# Designing a minibinder against an RH1 domain-containing protein

The surface this binder covers is helical, with nonpolar side chains lying among charged ones, many of them acidic. It belongs to an RH1 domain-containing protein from Ditrysia.

Target sequence: MPNFDDEVTVVDVYDLASDIGKECEIIIEKYGPEAVTALLPKVINALEFLENLAVRNEKENQALHELTAKISQLENDKIEKAEYRQRFEKEIEAIEEQWRTESADLVTAVARLQDENKRLRRTVNSPGDGSSAPPSPAREHDQEVLSRLSSTAEKQRATLRHQESQLQEKQQHIDSVSSP

Starting binder, 94 residues: SYLETAEEAEELAEELLNNPPPADEVARGLEEILPDFEGTPDGERLERMINAAEEAAEADPDDEEAQARLRVLRLFAGLFLKVLASQQAALAAS

Computed backbone of the complex, before any changes:
């Protein structure tokens, strides 16, 4: 807000200097150059001083204007970053809830498959059907499938833990960038 | 702070016209400044300033500040040279 309507500009100083110079010329014409010999250097020094002040004032006003605009830009950038952070945090929370739900469903599915496997092993090993002690090729195939499913479930569980850790690191990064 | 009003600047100019300093005071003031002028090439300085102002005014003919500065420098350089020429003539006559 440092806008002063009555500020003296450098052009104003030059206009004043021109007026004073013209009056000095009239004095020289009337009374000769010796009439202004001591005065003219003092007038020139005063006008140079005034010019320097006007230049400095103009530079200071321009710098203040530029800084004010920069502050406004930075304030707007801060608001935009806060809005982006809030949206990103909500997206992360939604992804985490989805993963928690999917992880719980996978754990339940693995537990059910393990129970089915145990039940099928009892059925294959049950006496009375002639399916006694030695493993059959079908039983070996079922055990291999279960081993692959168990390994797949464990890999998925490890992936979920890794992704959760990555999300927590991204949340900490957001917090550190957004902190005051 | 700057001059408060343009009217005060005009009054200052009129006061200088209506109340010129006495000749002995003018001569004494020049003596106070003369060693600086004789010890420095003030004519060369003024020429450099005018040349720079001419370059600035030529580079942008619509720059009112550059044009105004050039006019003022030419005016005061002329006045200053008249005073120096008068002083040299007075010294030669003594």
């Amino acid at each position: 807000m440092p806008n002063f309507d009555d500020e003296v500009t450098v052009v104003d100083v030059y206009d004043l200097a021109s007026d004073i110079g013209k009056e000095c010329e009239i004095i020289i014409e009337k009374y000769g150059p010796e009439a202004v010999t001591a005065l003219l250097p003092k007038v020139i020094n005063a006008l140079e001083f005034l010019e320097n002040l006007a230049v400095r004032n103009e530079k200071e006003n321009q710098a203040l204007h530029e800084l004010t605009a920069k502050i406004s830009q930075l304030e707007n950038d801060k608001i935009e970053k806060a809005e982006y952070r809030q949206r990103f945090e909500k997206e992360i929370e939604a992804i985490e809830e989805q993963w928690r739900t999917e992880s719980a469903d996978l754990v339940t599915a693995v537990a059910r498959l393990q129970d089915e496997n145990k039940r099928l092993r009892r059925t294959v090993n049950s006496p009375g059907d002639g399916s006694s002690a030695p493993p059959s090729p079908a039983r070996e195939h079922d055990q291999e499938v279960l081993s692959r499913l168990s390994s797949t479930a464990e890999k998925q569980r490890a992936t979920l833990r890794h992704q959760e850790s990555q999300l927590q690191e991204k949340q900490q990064h957001i917090d550190s960038v957004s902190s005051p | 702070s700057y001059l408060e009003t343009a009217e005060e600047a005009e009054e200052l100019a009129e006061e200088l016209l209506n109340n010129p300093p006495p000749a002995d005071e003018v001569a004494r003031g020049l003596e106070e400044i003369l060693p600086d002028f004789e010890g420095t090439p003030d004519g060369e300085r003024l020429e450099r300033m005018i040349n720079a102002a001419e370059e600035a005014a030529e580079a942008d003919p619509d720059d009112e500040e550059a044009q105004a500065r050039l006019r003022v420098l030419r005016l005061f350089a002329g006045l200053f040279l008249k005073v120096l020429a008068s002083q040299q003539a007075a010294l030669a006559a003594s």

At the outset, binder helices 1, 2 and 4 meet the target. Each mutant is made from, and compared with, the best design so far, called the reference. Every structure and effect on binding here is a prediction model's presumably reasonable guess, and none is measured.

1. Q: Would you expect G29→W to destabilise the binder–target complex?

A: Yes, the complex is likely destabilised. G29, in binder helix 2, only grazes target A38, and with tryptophan there the binder cannot be placed reliably. The large ring may need more room than this arrangement offers. The starting design remains the reference.

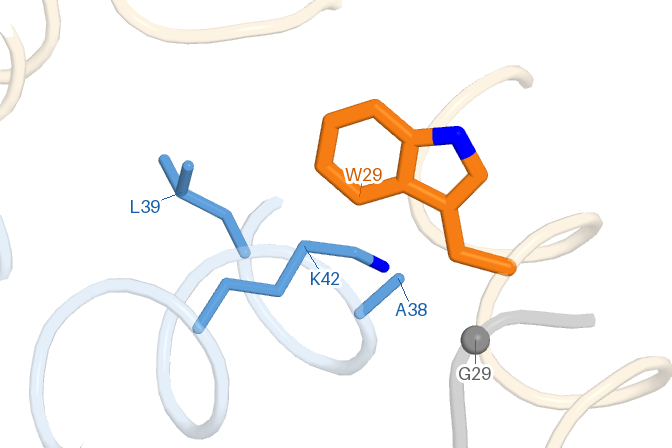
G29→W laid onto the earlier pose near target A38, L39 and K42, with the old residue gray, the new one orange and target residues blue. Dashes in these pictures mark polar contacts in a single prediction; the discussion ignores those that don't recur across predictions.

2. Q: Quick sanity check on I33→K: gain, loss, or wash?

A: A predicted wash. I33, in binder helix 2, rests against target P41, whereas lysine finds no lasting partner and the binder shifts. That nonpolar contact seems dispensable, and the reference stays.

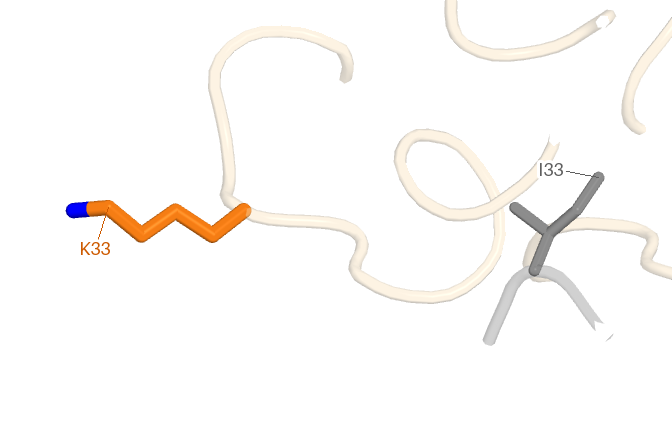
I33→K, with the old binder laid onto the new pose.

3. Q: I need a binder at least as good as the reference. Does L17→R clear that bar?

A: Yes, and it is predicted to surpass it. L17, in binder helix 1, lies against target E23 and I27. Arginine holds no steady contact, so no new bond explains the gain. The binder moves, however, and trading a greasy side chain for a charged one may favour a different placement. This mutant becomes the reference.

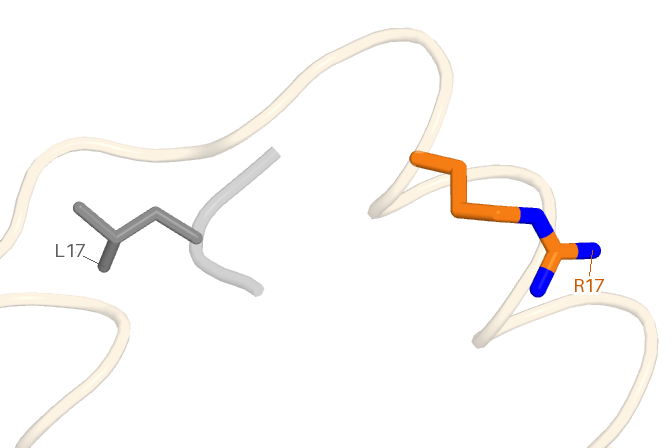
L17→R, with the old binder laid onto the new pose.

4. Q: What verdict would you give F76→L for binding the target?

A: Very unfavourable; predicted binding drops sharply. F76, in binder helix 4, sits among target A17, G21, L40, V43, I44 and L47. With leucine, no convincing complex forms. Leucine is also hydrophobic, but probably too small to fill this patch as the aromatic ring does. F76 stays.

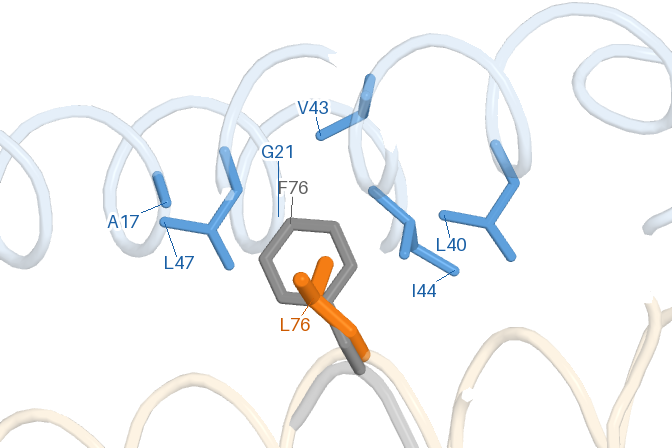
F76→L with target A17, G21, L40, V43, I44 and L47.

5. Q: Would you classify R45→I as affinity-enhancing, affinity-reducing, or neutral?

A: Affinity-reducing, as modelled. R45, in binder helix 3, forms a hydrogen bond with target N45 and a salt bridge with target E48. Isoleucine can make neither; the binder shifts, and its M49 leaves target E48. In this reference, apparently, nothing compensates for the lost polar links, and the mutant is set aside.

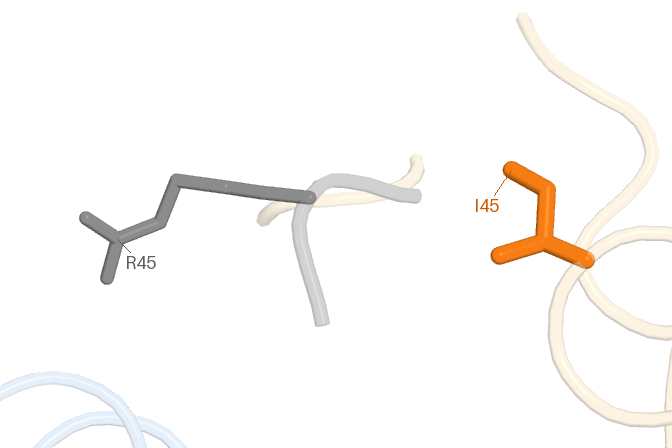
R45→I, with the old binder laid onto the new pose.

6. Q: Would you expect R69→Q to destabilise the complex?

A: Yes, it is likely destabilised. R69, in binder helix 4, leans on target Y14 and pairs with target E51. Neutral glutamine still reaches the tyrosine but loses the salt bridge. The binder shifts, breaking its R45, M49 and F76 contacts with target N45, E48 and V43, respectively. The charge pair may help align the wider interface, and R69 stays.

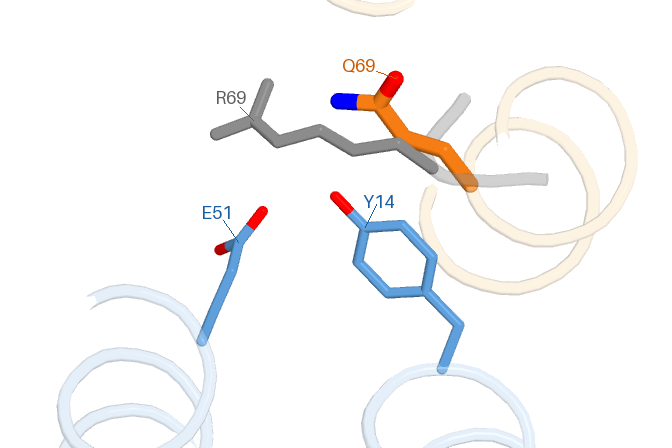
R69→Q with target Y14 and E51.

7. Q: Quick check on V72→F: gain, loss, or wash?

A: A large predicted loss. V72, in binder helix 4, nestles against target Y14, A17 and S18, while the mutant has no dependable placement. The helices probably approach too closely here to admit a phenyl ring. The reference is unchanged.

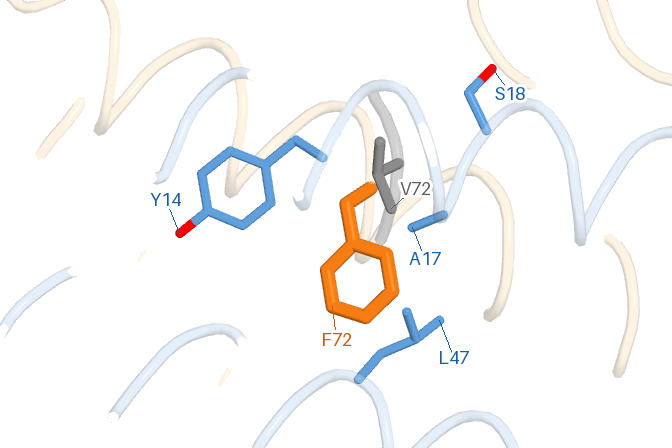
V72→F with target Y14, A17, S18 and L47.

8. Q: Does I33→V/E47→Q/A68→R at least match the reference?

A: Yes, and it is expected to bind better. Binder positions 33 (helix 2) and 47 (helix 3) have no lasting target contact before or after. In helix 4, A68 touches target Y14; arginine keeps that contact, reaches target V11 and forms a salt bridge with target D15. Meanwhile, binder K82 loses its bridge to target E25. Arginine plausibly suits this acidic edge, but no change is tested alone, so none can take the credit. All three carry forward.

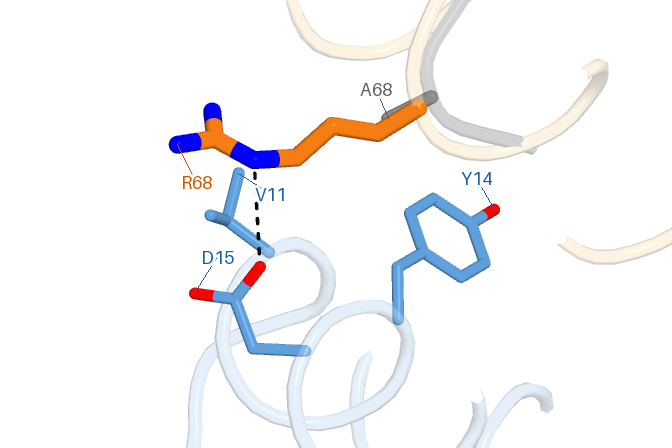
A68→R with target V11, Y14 and D15.

9. Q: On this reference, what verdict would you give R45→I?

A: Favourable; predicted binding goes up. Binder R45 now holds only its salt bridge to target E48, and isoleucine instead settles against target I44 and E48. Binder R48 takes over the bridge, and binder D42 gains contacts with target P41 and N45. Some contacts go: binder E65 leaves target V10 and Y14, and binder R68 leaves target V11. The change that hurt in mutant 5 is now kept, and perhaps helps because its neighbours supply the polar links this time.

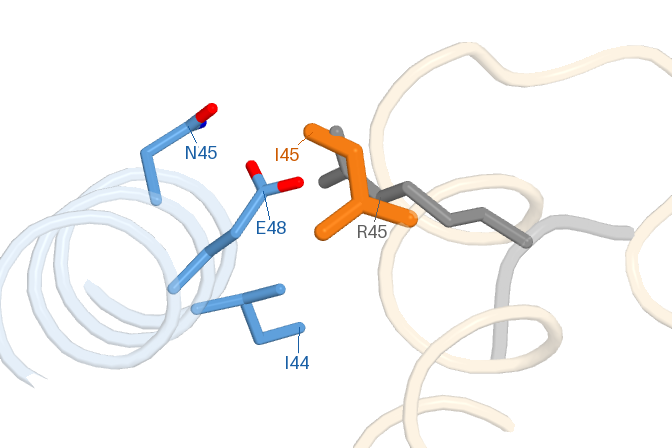
R45→I with target I44, N45 and E48.

10. Q: Is L73→I affinity-enhancing, affinity-reducing, or neutral?

A: Strongly affinity-reducing, by prediction. L73, in binder helix 4, touches target Y14, and the mutant yields no trustworthy complex. Isoleucine is the same size but branches nearer the backbone, which may disturb the helix or its packing. The target contact alone hardly explains so large an effect. L73 stays.

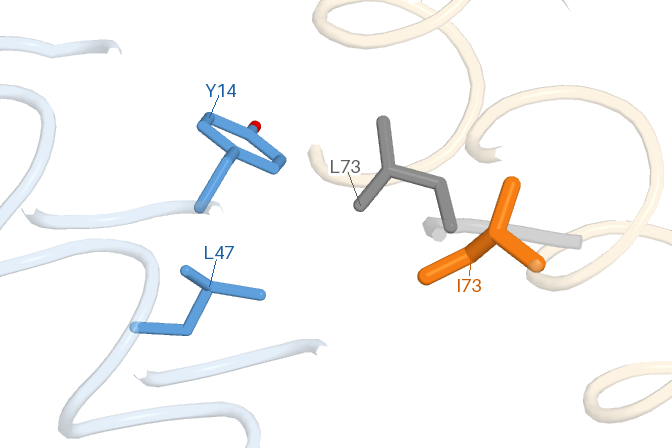
L73→I laid onto the earlier pose, with target Y14 and L47.

11. Q: Would you expect E10→Y to destabilise the complex?

A: No, its stability likely stays about the same. Neither side chain at this position in binder helix 1 engages the target, which presumably explains why an acid and an aromatic ring serve equally well. The reference keeps E10.

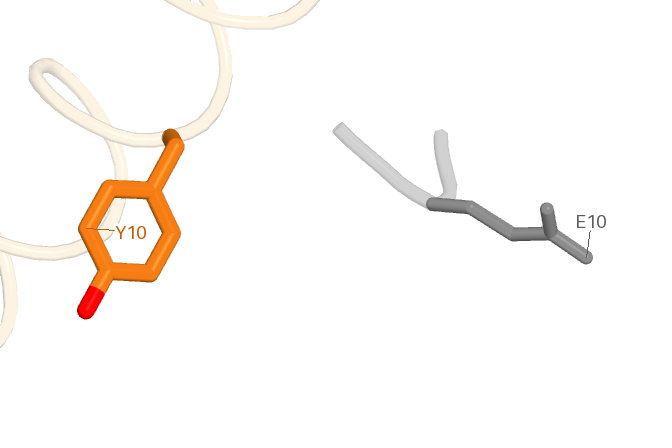
E10→Y, with the old binder laid onto the new pose.

12. Q: Quick sanity check on D42→V: gain, loss, or wash?

A: A heavy computed loss. D42, in binder helix 3, meets target P41 and hydrogen-bonds to target N45; with valine, the binder's position becomes uncertain. Valine's side chain cannot make that bond and is a modest helix former, so the cause could lie in the interface or in the binder's own shape. D42 stays.

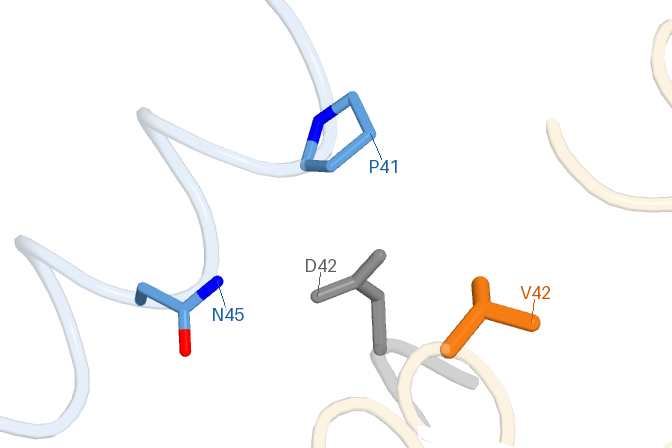
D42→V laid onto the earlier pose, with target P41 and N45.

13. Q: The bar is still the reference. Does I45→V clear it?

A: Yes, it roughly matches it in predicted binding. Both side chains reach from binder helix 3 to target I44 and E48, suggesting that a smaller branched hydrophobe suffices in this setting. With no clear gain, the reference keeps I45.

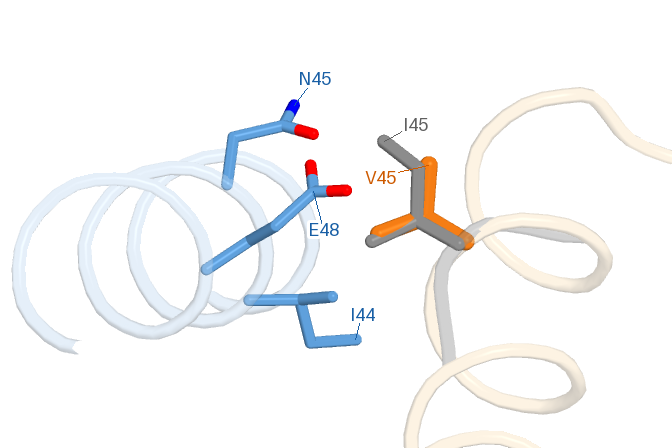
I45→V with target I44, N45 and E48.

14. Q: What verdict would you give M49→I?

A: Very unfavourable; modelled binding falls steeply. M49, in binder helix 3, lies against target L47 and E48, and the mutant finds no reliable fit. Flexible, unbranched methionine can probably thread into a space that the shorter, stiffer isoleucine cannot. The reference stands.

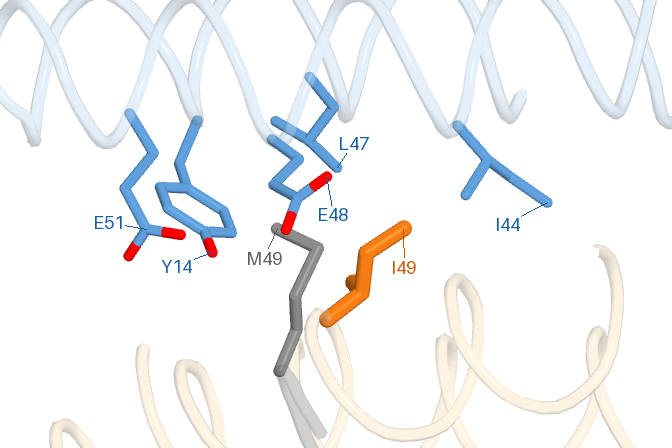
M49→I laid onto the earlier pose, with target Y14, I44, L47, E48 and E51.

15. Q: How would you classify A56→I: affinity-enhancing, affinity-reducing, or neutral?

A: Affinity-enhancing, as predicted. Neither residue at this spot in binder helix 3 holds on to the target, so the effect looks indirect, perhaps through packing within the binder. Along that helix, I45 gains target P41, R48 hydrogen-bonds to target N45, and M49 gains target I44. In exchange, binder D42 releases target P41 and N45, and binder I45 leaves target E48. This mutant becomes the reference.

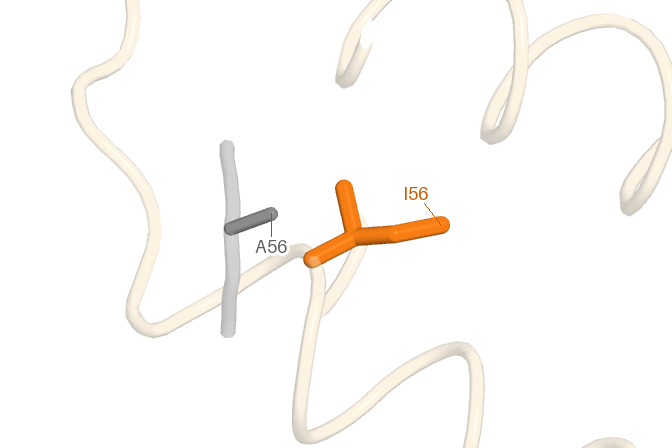
A close view of A56→I.

16. Q: Would you expect R17→Y/R69→G/K82→I to destabilise the complex?

A: Yes, likely severely. By now R17, in binder helix 1, forms salt bridges with target E25 and E29. In helix 4, R69 holds target Y14 and E51, while K82 just brushes target I28 and P33. The mutant cannot be placed with confidence. Removing three positive charges near an acidic surface is a plausible cause, and glycine may also loosen the helix, but the effects cannot be separated. None is kept.

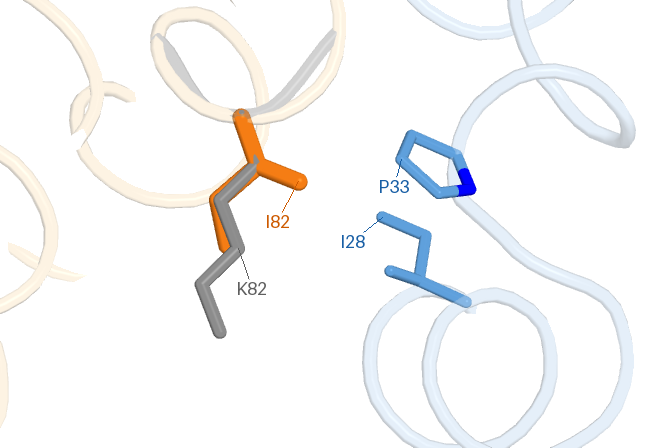
K82→I laid onto the earlier pose, with target I28 and P33.

17. Q: Quick check on L75→I/L79→W/V83→I: gain, loss, or wash?

A: A large predicted loss. All three lie in binder helix 4: L75 covers target G21, L79 meets target G21, E25 and I28, and V83 touches target T37. No credible bound arrangement emerges for the mutant. Added bulk or altered branching may spoil a close fit, though no single change can be blamed. The reference stays.

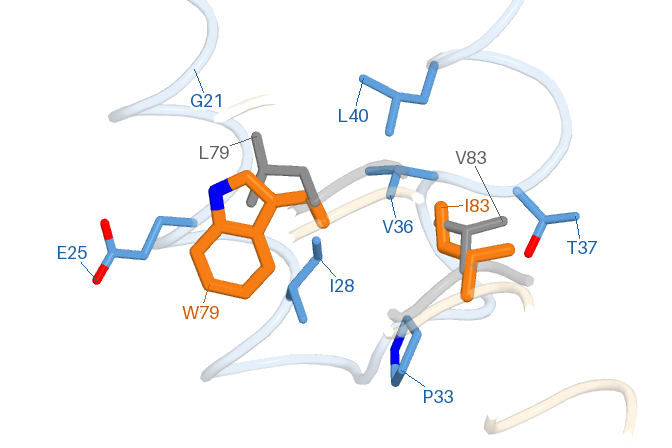
L79→W/V83→I with target G21, E25, I28, P33, V36, T37 and L40.

The best design overall is mutant 15, which carries L17→R/I33→V/R45→I/E47→Q/A56→I/A68→R. It is predicted to bind far better than the start, and its interface is modelled with confidence.

Final sequence: SYLETAEEAEELAEELRNNPPPADEVARGLEEVLPDFEGTPDGEILQRMINAAEEIAEADPDDEEAQRRLRVLRLFAGLFLKVLASQQAALAAS

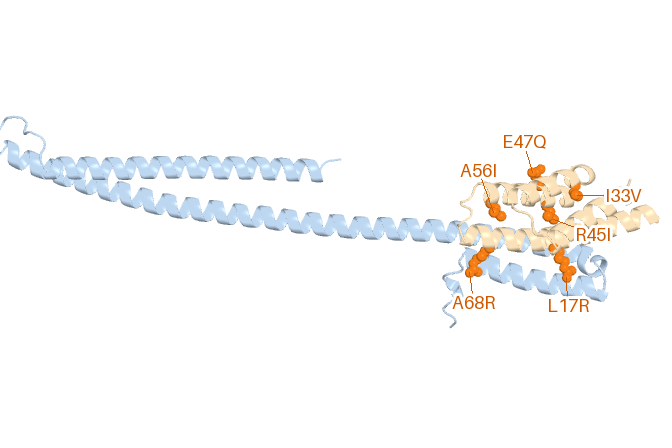
The whole final complex, with the target pale blue, the binder pale orange and side chains that differ from the start as orange spheres.

For this target, the predictions favour a closely fitted nonpolar core on binder helix 4. Aromatic F76 fills the patch formed by target A17, I20, G21, L40, I44 and L47, with binder F80 alongside. A small side chain suits binder position 72, against target Y14 and A17, and leucine suits 73, while L75, L79 and V83 extend the strip. Binder helix 3 covers target I44 with flexible M49 and with isoleucine or valine at 45, although isoleucine helps there only after the changes of mutant 8.

Around that core, the predictions favour positive charges facing the target's acids: binder R17 with target E25 and E29, R48 with target E48, R68 with target D15, and R69 with target E51. They also favour keeping binder D42 and I56, though neither steadily touches the target in the final complex. They argue against removing the charge at binder position 69, shrinking F76, putting large rings at 29 or 72, and treating isoleucine as a safe substitute at 49 or 73.